# Replacements in a minibinder against an Fe2+ or Zn2+ uptake regulation protein

The target is an Fe2+ or Zn2+ uptake regulation protein from Mucilaginibacter sp. X5P1.

Target sequence: MKTFYFSPAPELPATFTGYCELHKYPLSVKKMYIVEQVLKMKATTDLDTLRNNVGQYCSGVSKSSVYQVLQWMIENGFVQKNINGHAQKVLYSPLGNRTSQ

Starting binder: GLEEFIEELAEAVMERLGEPPPAIIGIIYAIARKRGASREVAKEVADIAKEILKRGIRTRRDVRRKLERNIPRMPGFRELREVLRRASQ

Modelled complex:
């Protein structure tokens, strides 16, 4: 897949990049754009919305690529996966308050 | 020096208690790396912070006390002390 970037690669917070270095998770440029949008989530968000947000800054990033980054972030405690029971829709939210979970 | 380093770590933890533990662990690792610690020594420091969070310690006094107690006992302490001495020059 060809990816074209509309802006310089984002700088991610040391909280995240430090964790990636510690766990030897390689951060490609594509992943950095995805992670930035995931970390910027203010509220619960679905996969389509996250991919579209990434699409504002680069082209050629698939939903599959976004999903794979989300799964890693869920496994490592940066993101929470929620299911809206009424809509049967998978939603994602930042894990920003451990005491409220 | 070591006292300054411990204070920086404690402050980083206290500032981020509302964040996910991986973020706290990540910044602790990054602080040690920025001071010149090897990946292995920085991991040892991060592991101490991880244990502090796992135990539910949430006050500055207790966080600082645990860091002061455990950092000098870590396997890479001699290397850490030398790195911190160099960084303060």

All structures and binding effects here are computed rather than measured, and they may be mistaken.

## Helix 3 and the approach to helix 2

Does Arg39Asp make this design a weaker binder of the target?

Result: Yes, it is predicted to be weaker. Arg39, on the binder's helix 3, forms a salt bridge with the target's Glu21, whereas the variant cannot be placed reliably on the target. Aspartate is shorter and negative, so it probably turns an attraction into a repulsion. The starting design remains the parent sequence, the best so far and the basis for the next step.

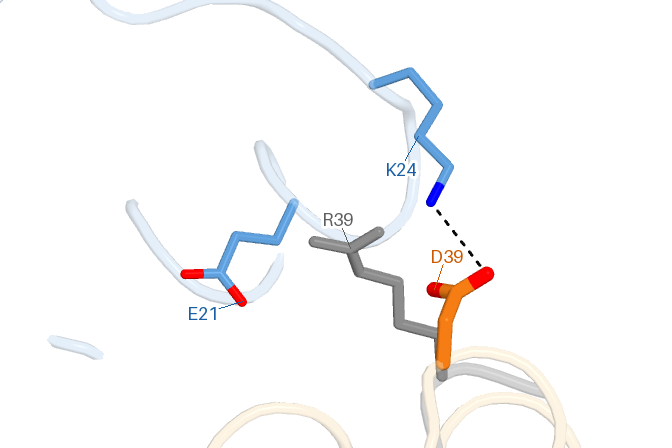
Arg39Asp beside the target's Glu21 and Lys24, with the old side chain in gray, the new one in orange and target residues in blue. Dashes in these pictures mark polar contacts in a single prediction; the discussion ignores those that don't recur across predictions.

Would the Gly18Ile variant bind the target better or worse than the parent sequence?

Result: Worse, by prediction. The binder's Gly18 lies in the loop before helix 2 and only grazes the target's Gly96 and Asn97. With isoleucine, no dependable binding mode emerges. A branched side chain restricts a loop more than glycine does, but such faint contacts do not explain the loss. Gly18 stays.

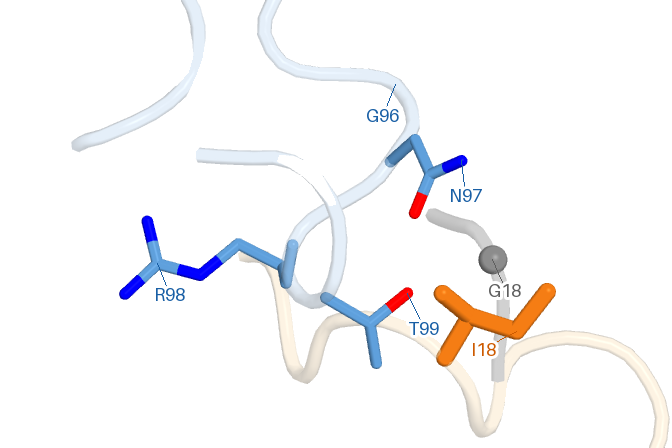
Gly18Ile, overlaid on the parent's pose, near target residues Gly96 to Thr99.

Do Gly18Leu, Glu19Gln and Pro22Tyr together weaken the interaction with the target?

Result: Yes, the modelled interaction weakens. The binder's loop residues Gly18 and Glu19 merely brush the target, but its Pro22, in helix 2, rests against the target's Tyr19, Gly77 and Phe78. The variant's position is uncertain. Tyrosine may be too large for that site, though three simultaneous replacements leave the cause open. None is kept.

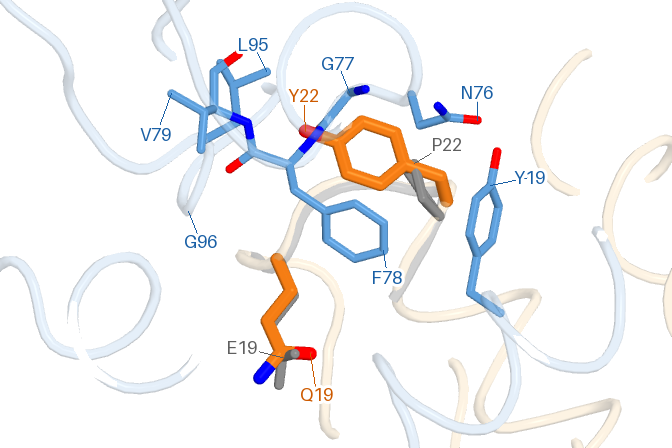
Pro22Tyr and Glu19Gln, overlaid on the parent's pose, with the target's Tyr19, Gly77, Phe78, Leu95 and Gly96.

Suppose Pro22Phe alone is introduced into the binder. What happens to its binding?

Result: It would probably weaken. Phenylalanine might seem a natural partner for the target's aromatic Tyr19 and Phe78, yet the proline's contacts give way to an unresolved complex. The likely lesson is that matching chemistry is of little use without room for the ring. The parent sequence stands.

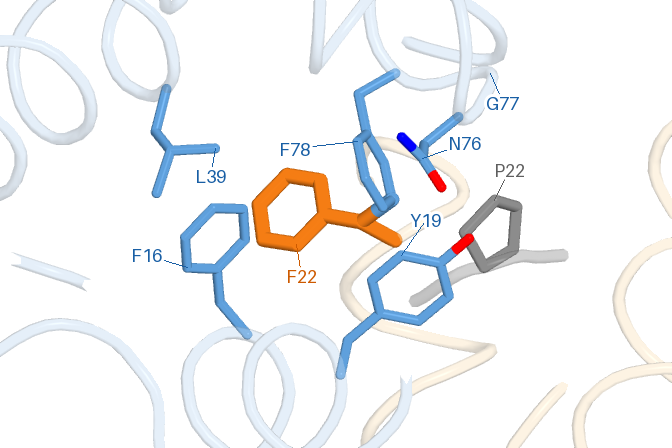
Pro22Phe among the target's Tyr19, Asn76, Gly77 and Phe78.

Compared with the parent sequence, does the Pro20Leu version have improved binding?

Result: No, predicted binding declines. The binder's Pro20 lies against Leu95 and Gly96 in a target loop, while the leucine variant has no well-defined placement. Both side chains are nonpolar, but only proline closes a ring onto its own backbone. That rigidity may hold the binder's loop in shape, and Pro20 is retained.

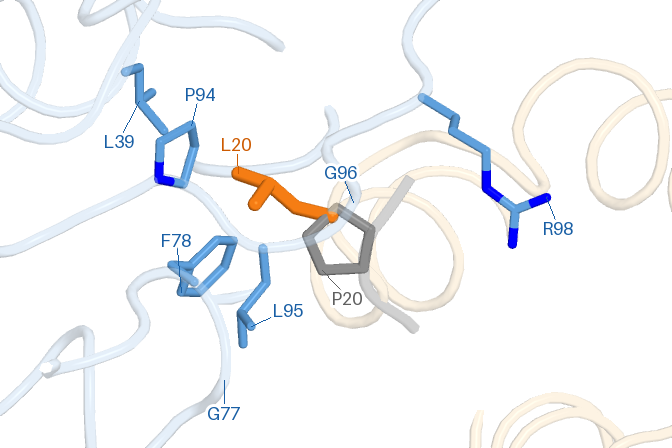
Pro20Leu near the target's Phe78, Pro94, Leu95 and Gly96.

## The face of helix 2 and its neighbours

Tighter or looser binding after Ile27Asn?

Result: Looser, in the prediction. Ile27, on the binder's helix 2, covers Ala14 and Thr15 of a target helix. With asparagine, the arrangement of the two proteins becomes doubtful. Those target residues offer methyl groups, which presumably suit a hydrocarbon better than an amide that must give up water to be buried. The replacement is dropped.

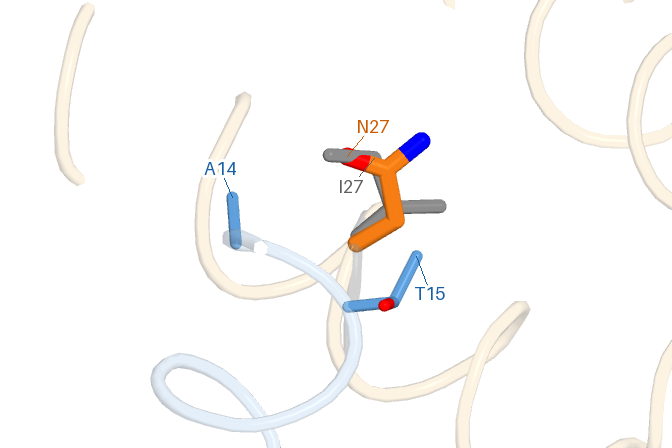
Ile27Asn, overlaid on the parent's pose, facing the target's Ala14 and Thr15.

Does Ile27Pro make the design a weaker binder?

Result: Yes, weaker binding is expected. Isoleucine's contact with the target's Ala14 and Thr15 is again exchanged for an uncertain fit. Proline has less reach and lacks the backbone NH that a helix uses for hydrogen bonding, so it may both uncover the patch and bend helix 2. Ile27 remains.

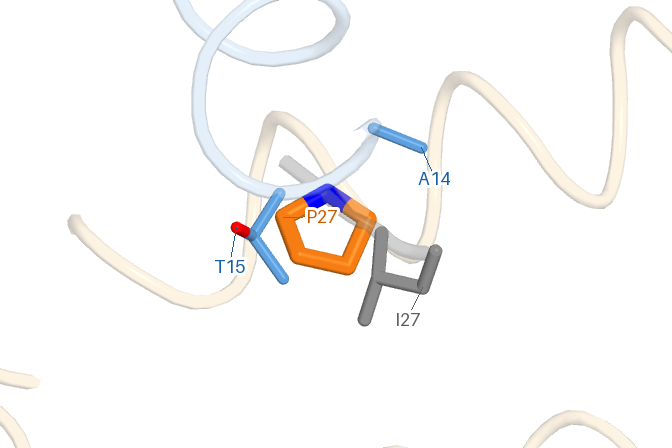
Ile27Pro, overlaid on the parent's pose, beside the target's Ala14 and Thr15.

Would a variant with Glu19Asp, Pro22Ile and Ala46Met bind better or worse than the parent sequence?

Result: It is predicted to bind worse. In the parent, Glu19 skims the target, Pro22 meets the target's Tyr19, Gly77 and Phe78, and Ala46 on helix 3 just reaches the target's Leu22. The variant finds no convincing position. Added bulk at binder position 22 or 46 could be responsible, but the effects cannot be separated, and all three replacements are discarded.

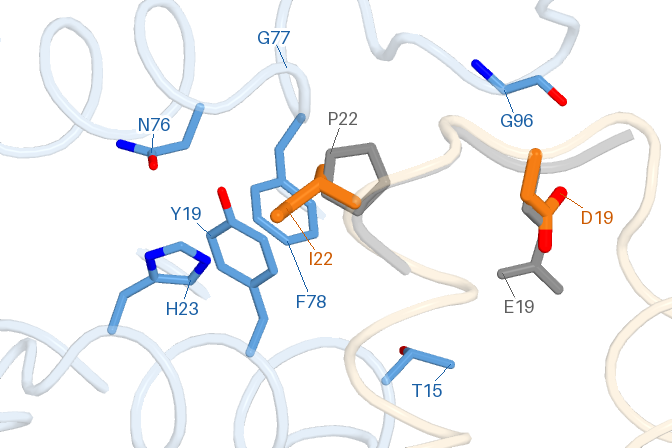
Pro22Ile and Glu19Asp, overlaid on the parent's pose, with the target's Thr15, Tyr19, Gly77, Phe78 and Gly96.

Do Ile27Phe, Ala30Ser and Arg86Gln weaken the interaction?

Result: No, the computed interaction is essentially unaffected. Phe27 covers the target's Ala14 and Thr15 as isoleucine does. Further along helix 2, Ala30 lightly touches the target's Ala14 and Gly18, and serine keeps only the touch on Ala14. Position 86, in helix 5, has no lasting target contact with either side chain. Position 27 thus seems to accept another large hydrophobic residue, at least in this company. With no gain, the parent sequence is unchanged.

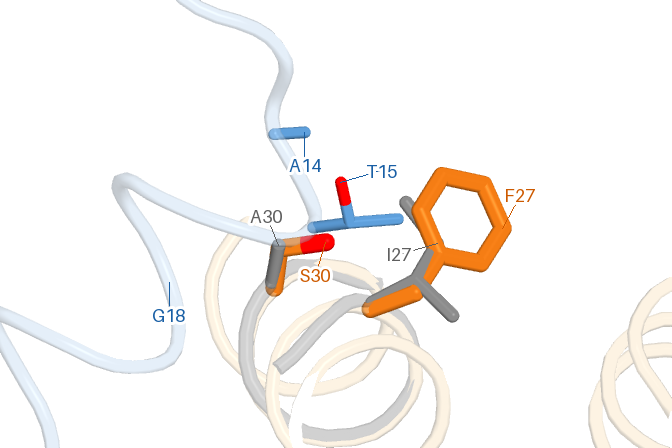
Ile27Phe and Ala30Ser opposite the target's Ala14, Thr15 and Gly18.

Suppose Tyr29Arg is introduced. What happens to binding?

Result: It would likely weaken. The binder's Tyr29, on helix 2, lies across the target's Gly18, Glu21 and Leu22, and the arginine variant cannot be positioned with confidence. Although a positive charge might pair with Glu21, a flexible, charged chain is probably a poor substitute for a flat ring over glycine and leucine. Arginine is not adopted.

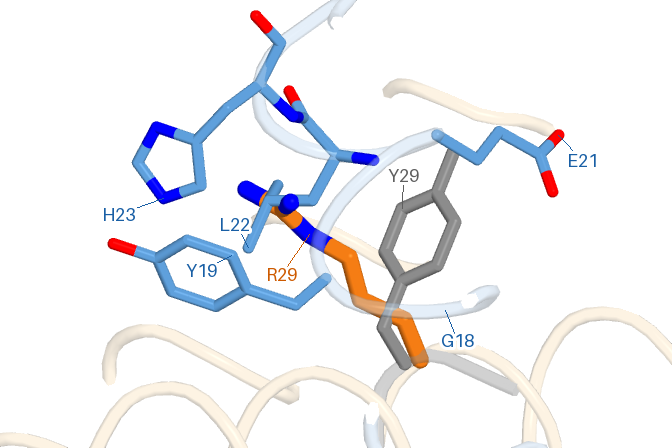
Tyr29Arg, overlaid on the parent's pose, by the target's Gly18, Glu21 and Leu22.

Does the version with Pro20Arg, Ala30Val and Ala46Val improve on the parent sequence?

Result: No, modelled binding declines. Pro20's contact with the target's Leu95 and Gly96, and the light touches made by both alanines, give way to an ill-defined complex. Losing the proline could be enough, as Pro20Leu suggests, but valine is also less favourable in helices than alanine. The cause is unresolved, and the set is left behind.

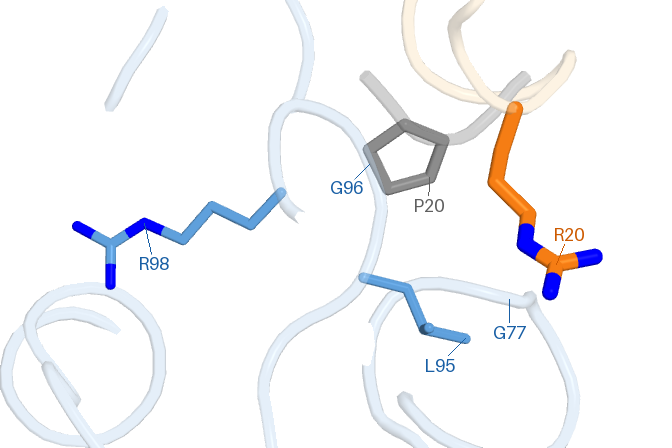
Pro20Arg near the target's Gly77, Leu95, Gly96 and Arg98.

## Along the target helix from Ala14 to Leu22

Tighter or looser binding after Tyr29Phe?

Result: Tighter, by prediction. Phe29 keeps the ring against the target's Gly18, Glu21 and Leu22, and removing the hydroxyl may spare the cost of burying a polar group. The binder's Arg39 also rearranges: it gives up its salt bridge with Glu21, hydrogen bonds to the backbone of the target's Leu22 and leans on Lys24. That salt bridge is evidently dispensable in the model. The Phe29 design becomes the parent sequence.

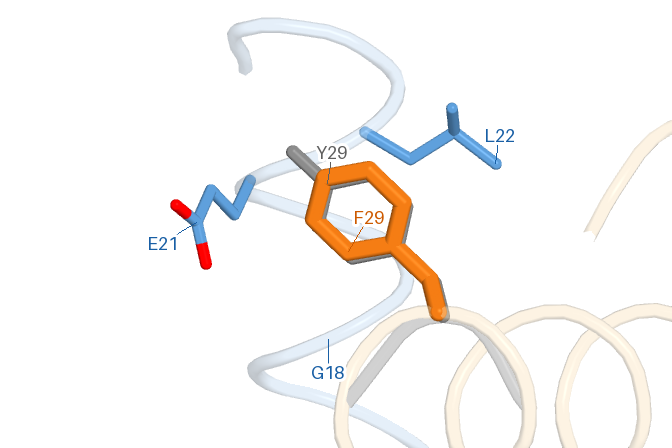
Tyr29Phe against the target's Gly18, Glu21 and Leu22.

Do Gly26Ala, Phe29Leu and Arg33Ile make the design a weaker binder?

Result: Yes, far weaker in the prediction, and with no trustworthy placement. All three sit on helix 2. The binder's Gly26 lies close to the target's Ala14, Thr15, Gly18 and Tyr19, where even a methyl group might push the helices apart. Leucine removes the flat ring at position 29, and isoleucine cannot reproduce Arg33's salt bridge with the target's Glu21. Any of these could contribute, and none is carried forward.

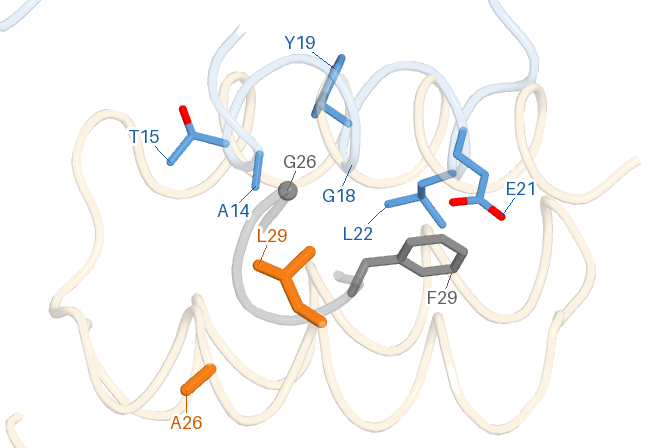
Phe29Leu and Gly26Ala, overlaid on the parent's pose, along the target's Ala14, Thr15, Gly18, Tyr19, Glu21 and Leu22.

Would the Ile27Ala variant bind better or worse than the parent sequence?

Result: Much worse, according to the prediction. Isoleucine reaches the target's Ala14 and Thr15, while the alanine variant has no settled fit. Alanine is nonpolar and suits a helix, so this step points to size as a requirement in itself, consistent with the tolerance for phenylalanine. Ile27 stays.

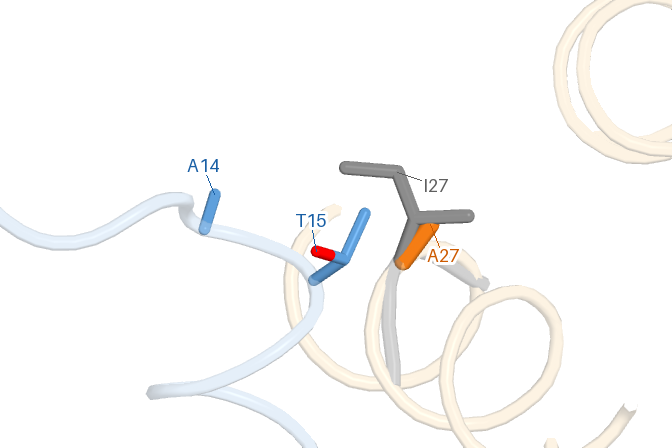
Ile27Ala across from the target's Ala14 and Thr15.

Does Ala46Leu weaken the interaction?

Result: Yes, the predicted interaction weakens sharply. The binder's Ala46 makes only glancing contact with the target's Leu22, and with leucine the complex is no longer well defined. A light contact need not mean spare room: leucine may crowd the interface or the binder's own helices. The earlier variants containing methionine or valine here fit that reading. Alanine is retained.

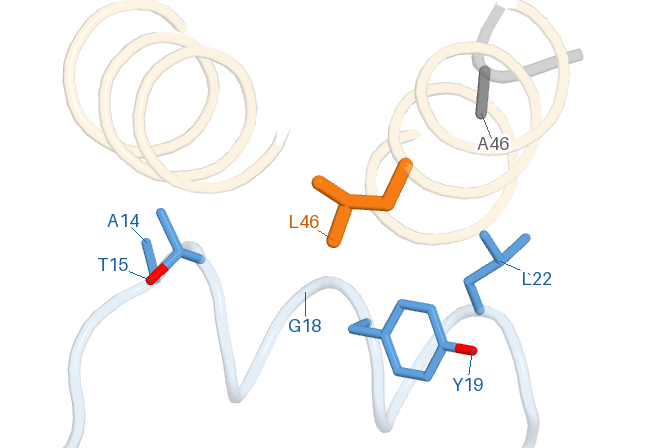
Ala46Leu, overlaid on the parent's pose, with the target's Gly18, Tyr19 and Leu22.

## Helix 2 and the segments on either side

Suppose Pro22Ala is introduced. What happens to binding?

Result: It would likely improve. The binder's Ala22 keeps contact with the target's Tyr19 and Phe78 and lets go of Gly77. Every variant with a larger residue here has fared worse, so a plausible reading is that a compact side chain lets helix 2 settle more comfortably. Ala22 joins Phe29 in the parent sequence.

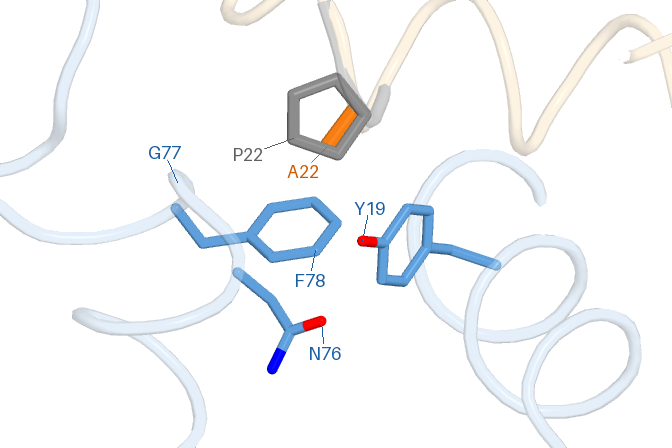
Pro22Ala beside the target's Tyr19, Asn76, Gly77 and Phe78.

Compared with the parent sequence, does the version with Gly18Ile, Ala30Tyr and Arg39His have improved binding?

Result: Yes, computed binding improves. Tyr30 makes firm contact with the target's Ala14, which alanine only grazes. His39 keeps the hydrogen bond to the backbone of the target's Leu22, adds one to the backbone of Glu21, and rests against Leu22 and Lys24. Being largely neutral, it should also ease the repulsion between Arg39 and Lys24.

The binder's Ile18 has no persistent target contact, where glycine brushes the target's Gly96. Since Gly18Ile alone is unfavourable in the starting design, it may simply be tolerated here. No single replacement can be credited, and all three enter the parent sequence.

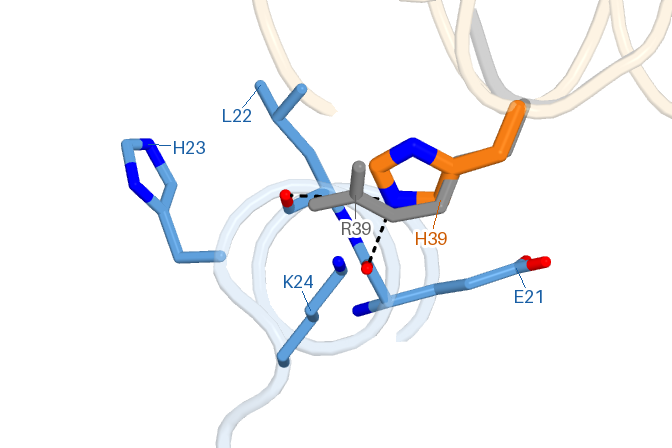
Arg39His with the target's Glu21, Leu22, His23 and Lys24.

Tighter or looser binding after Gly26Tyr, Phe29Pro and Tyr30Trp?

Result: Far looser, as modelled, with no credible binding mode. Tyrosine adds a ring where the binder's Gly26 approaches the target helix closely. Proline removes Phe29's cover of the target's Gly18, Glu21 and Leu22 and may kink helix 2, while tryptophan enlarges the residue facing the target's Ala14. The blame cannot be apportioned, and the parent sequence stands.

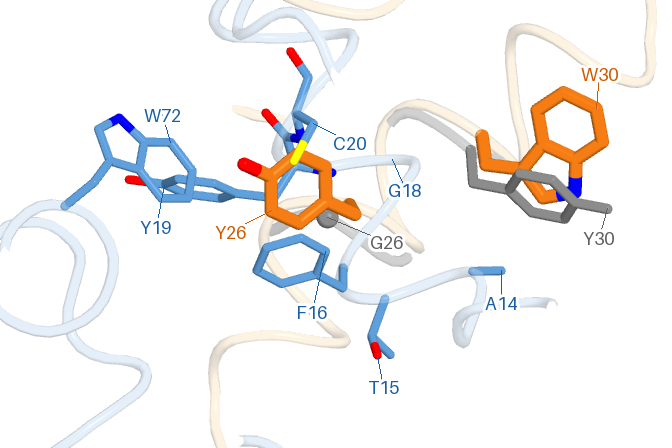
Gly26Tyr and Tyr30Trp, overlaid on the parent's pose, near the target's Ala14, Thr15, Gly18 and Tyr19.

Does Pro20Tyr make the design a weaker binder?

Result: Yes, it is predicted to be much weaker. In this parent, Pro20 rests on the target's Leu95, and tyrosine extends the contact to Gly77 and Gly96. The contacts therefore do not explain the loss. As with the leucine and arginine variants, giving up proline's hold on the loop may be the cost. Pro20 is kept.

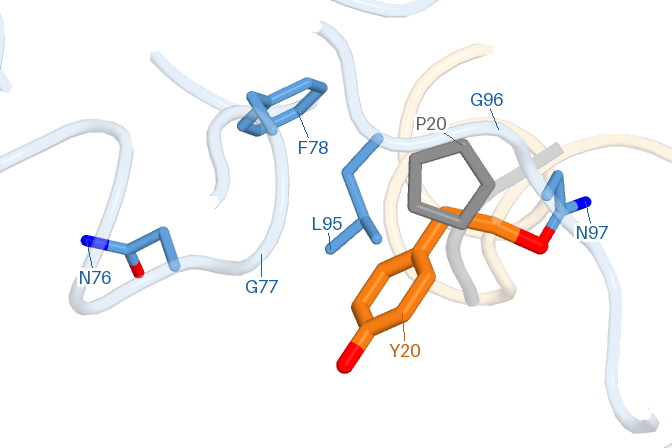
Pro20Tyr beside the target's Gly77, Phe78, Leu95 and Gly96.

## What the target wants from a binder

The best design carries Gly18Ile, Pro22Ala, Tyr29Phe, Ala30Tyr and Arg39His. It is predicted to bind far better than the starting design, with a confidently modelled interface.

Final binder: GLEEFIEELAEAVMERLIEPPAAIIGIIFYIARKRGASHEVAKEVADIAKEILKRGIRTRRDVRRKLERNIPRMPGFRELREVLRRASQ

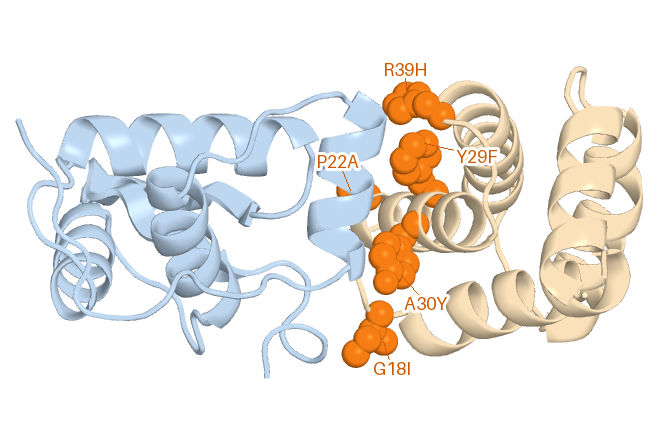
The final complex, with the target in pale blue, the binder in pale orange and side chains that differ from the start as orange spheres.

The predictions favour a mostly nonpolar helix 2 laid along the target helix that runs through Ala14 and Leu22. On the binder, position 22 does best with a small alanine against the target's Tyr19 and Phe78. Position 27 calls for a sizeable hydrophobic side chain over Ala14 and Thr15, and position 29 for phenylalanine over Gly18, Glu21 and Leu22. Just before the helix, proline is preferred at position 20, against the target's Leu95.

The binder's Tyr30, on the target's Ala14, and His39, bonded to the backbone of Glu21 and Leu22, are favoured as part of a set with Ile18. The binder's Arg33 supplies a salt bridge to the target's Glu21, its Ala23 meets Thr15 and its Lys43 meets Leu22, though none of these is tested alone.

The predictions argue against bulk at binder positions 22 and 46, and probably at Gly26, which changes only alongside other residues. They also disfavour replacing Pro20, putting a small or polar residue or proline at 27, arginine at 29, or a negative charge at 39 near the target's Glu21.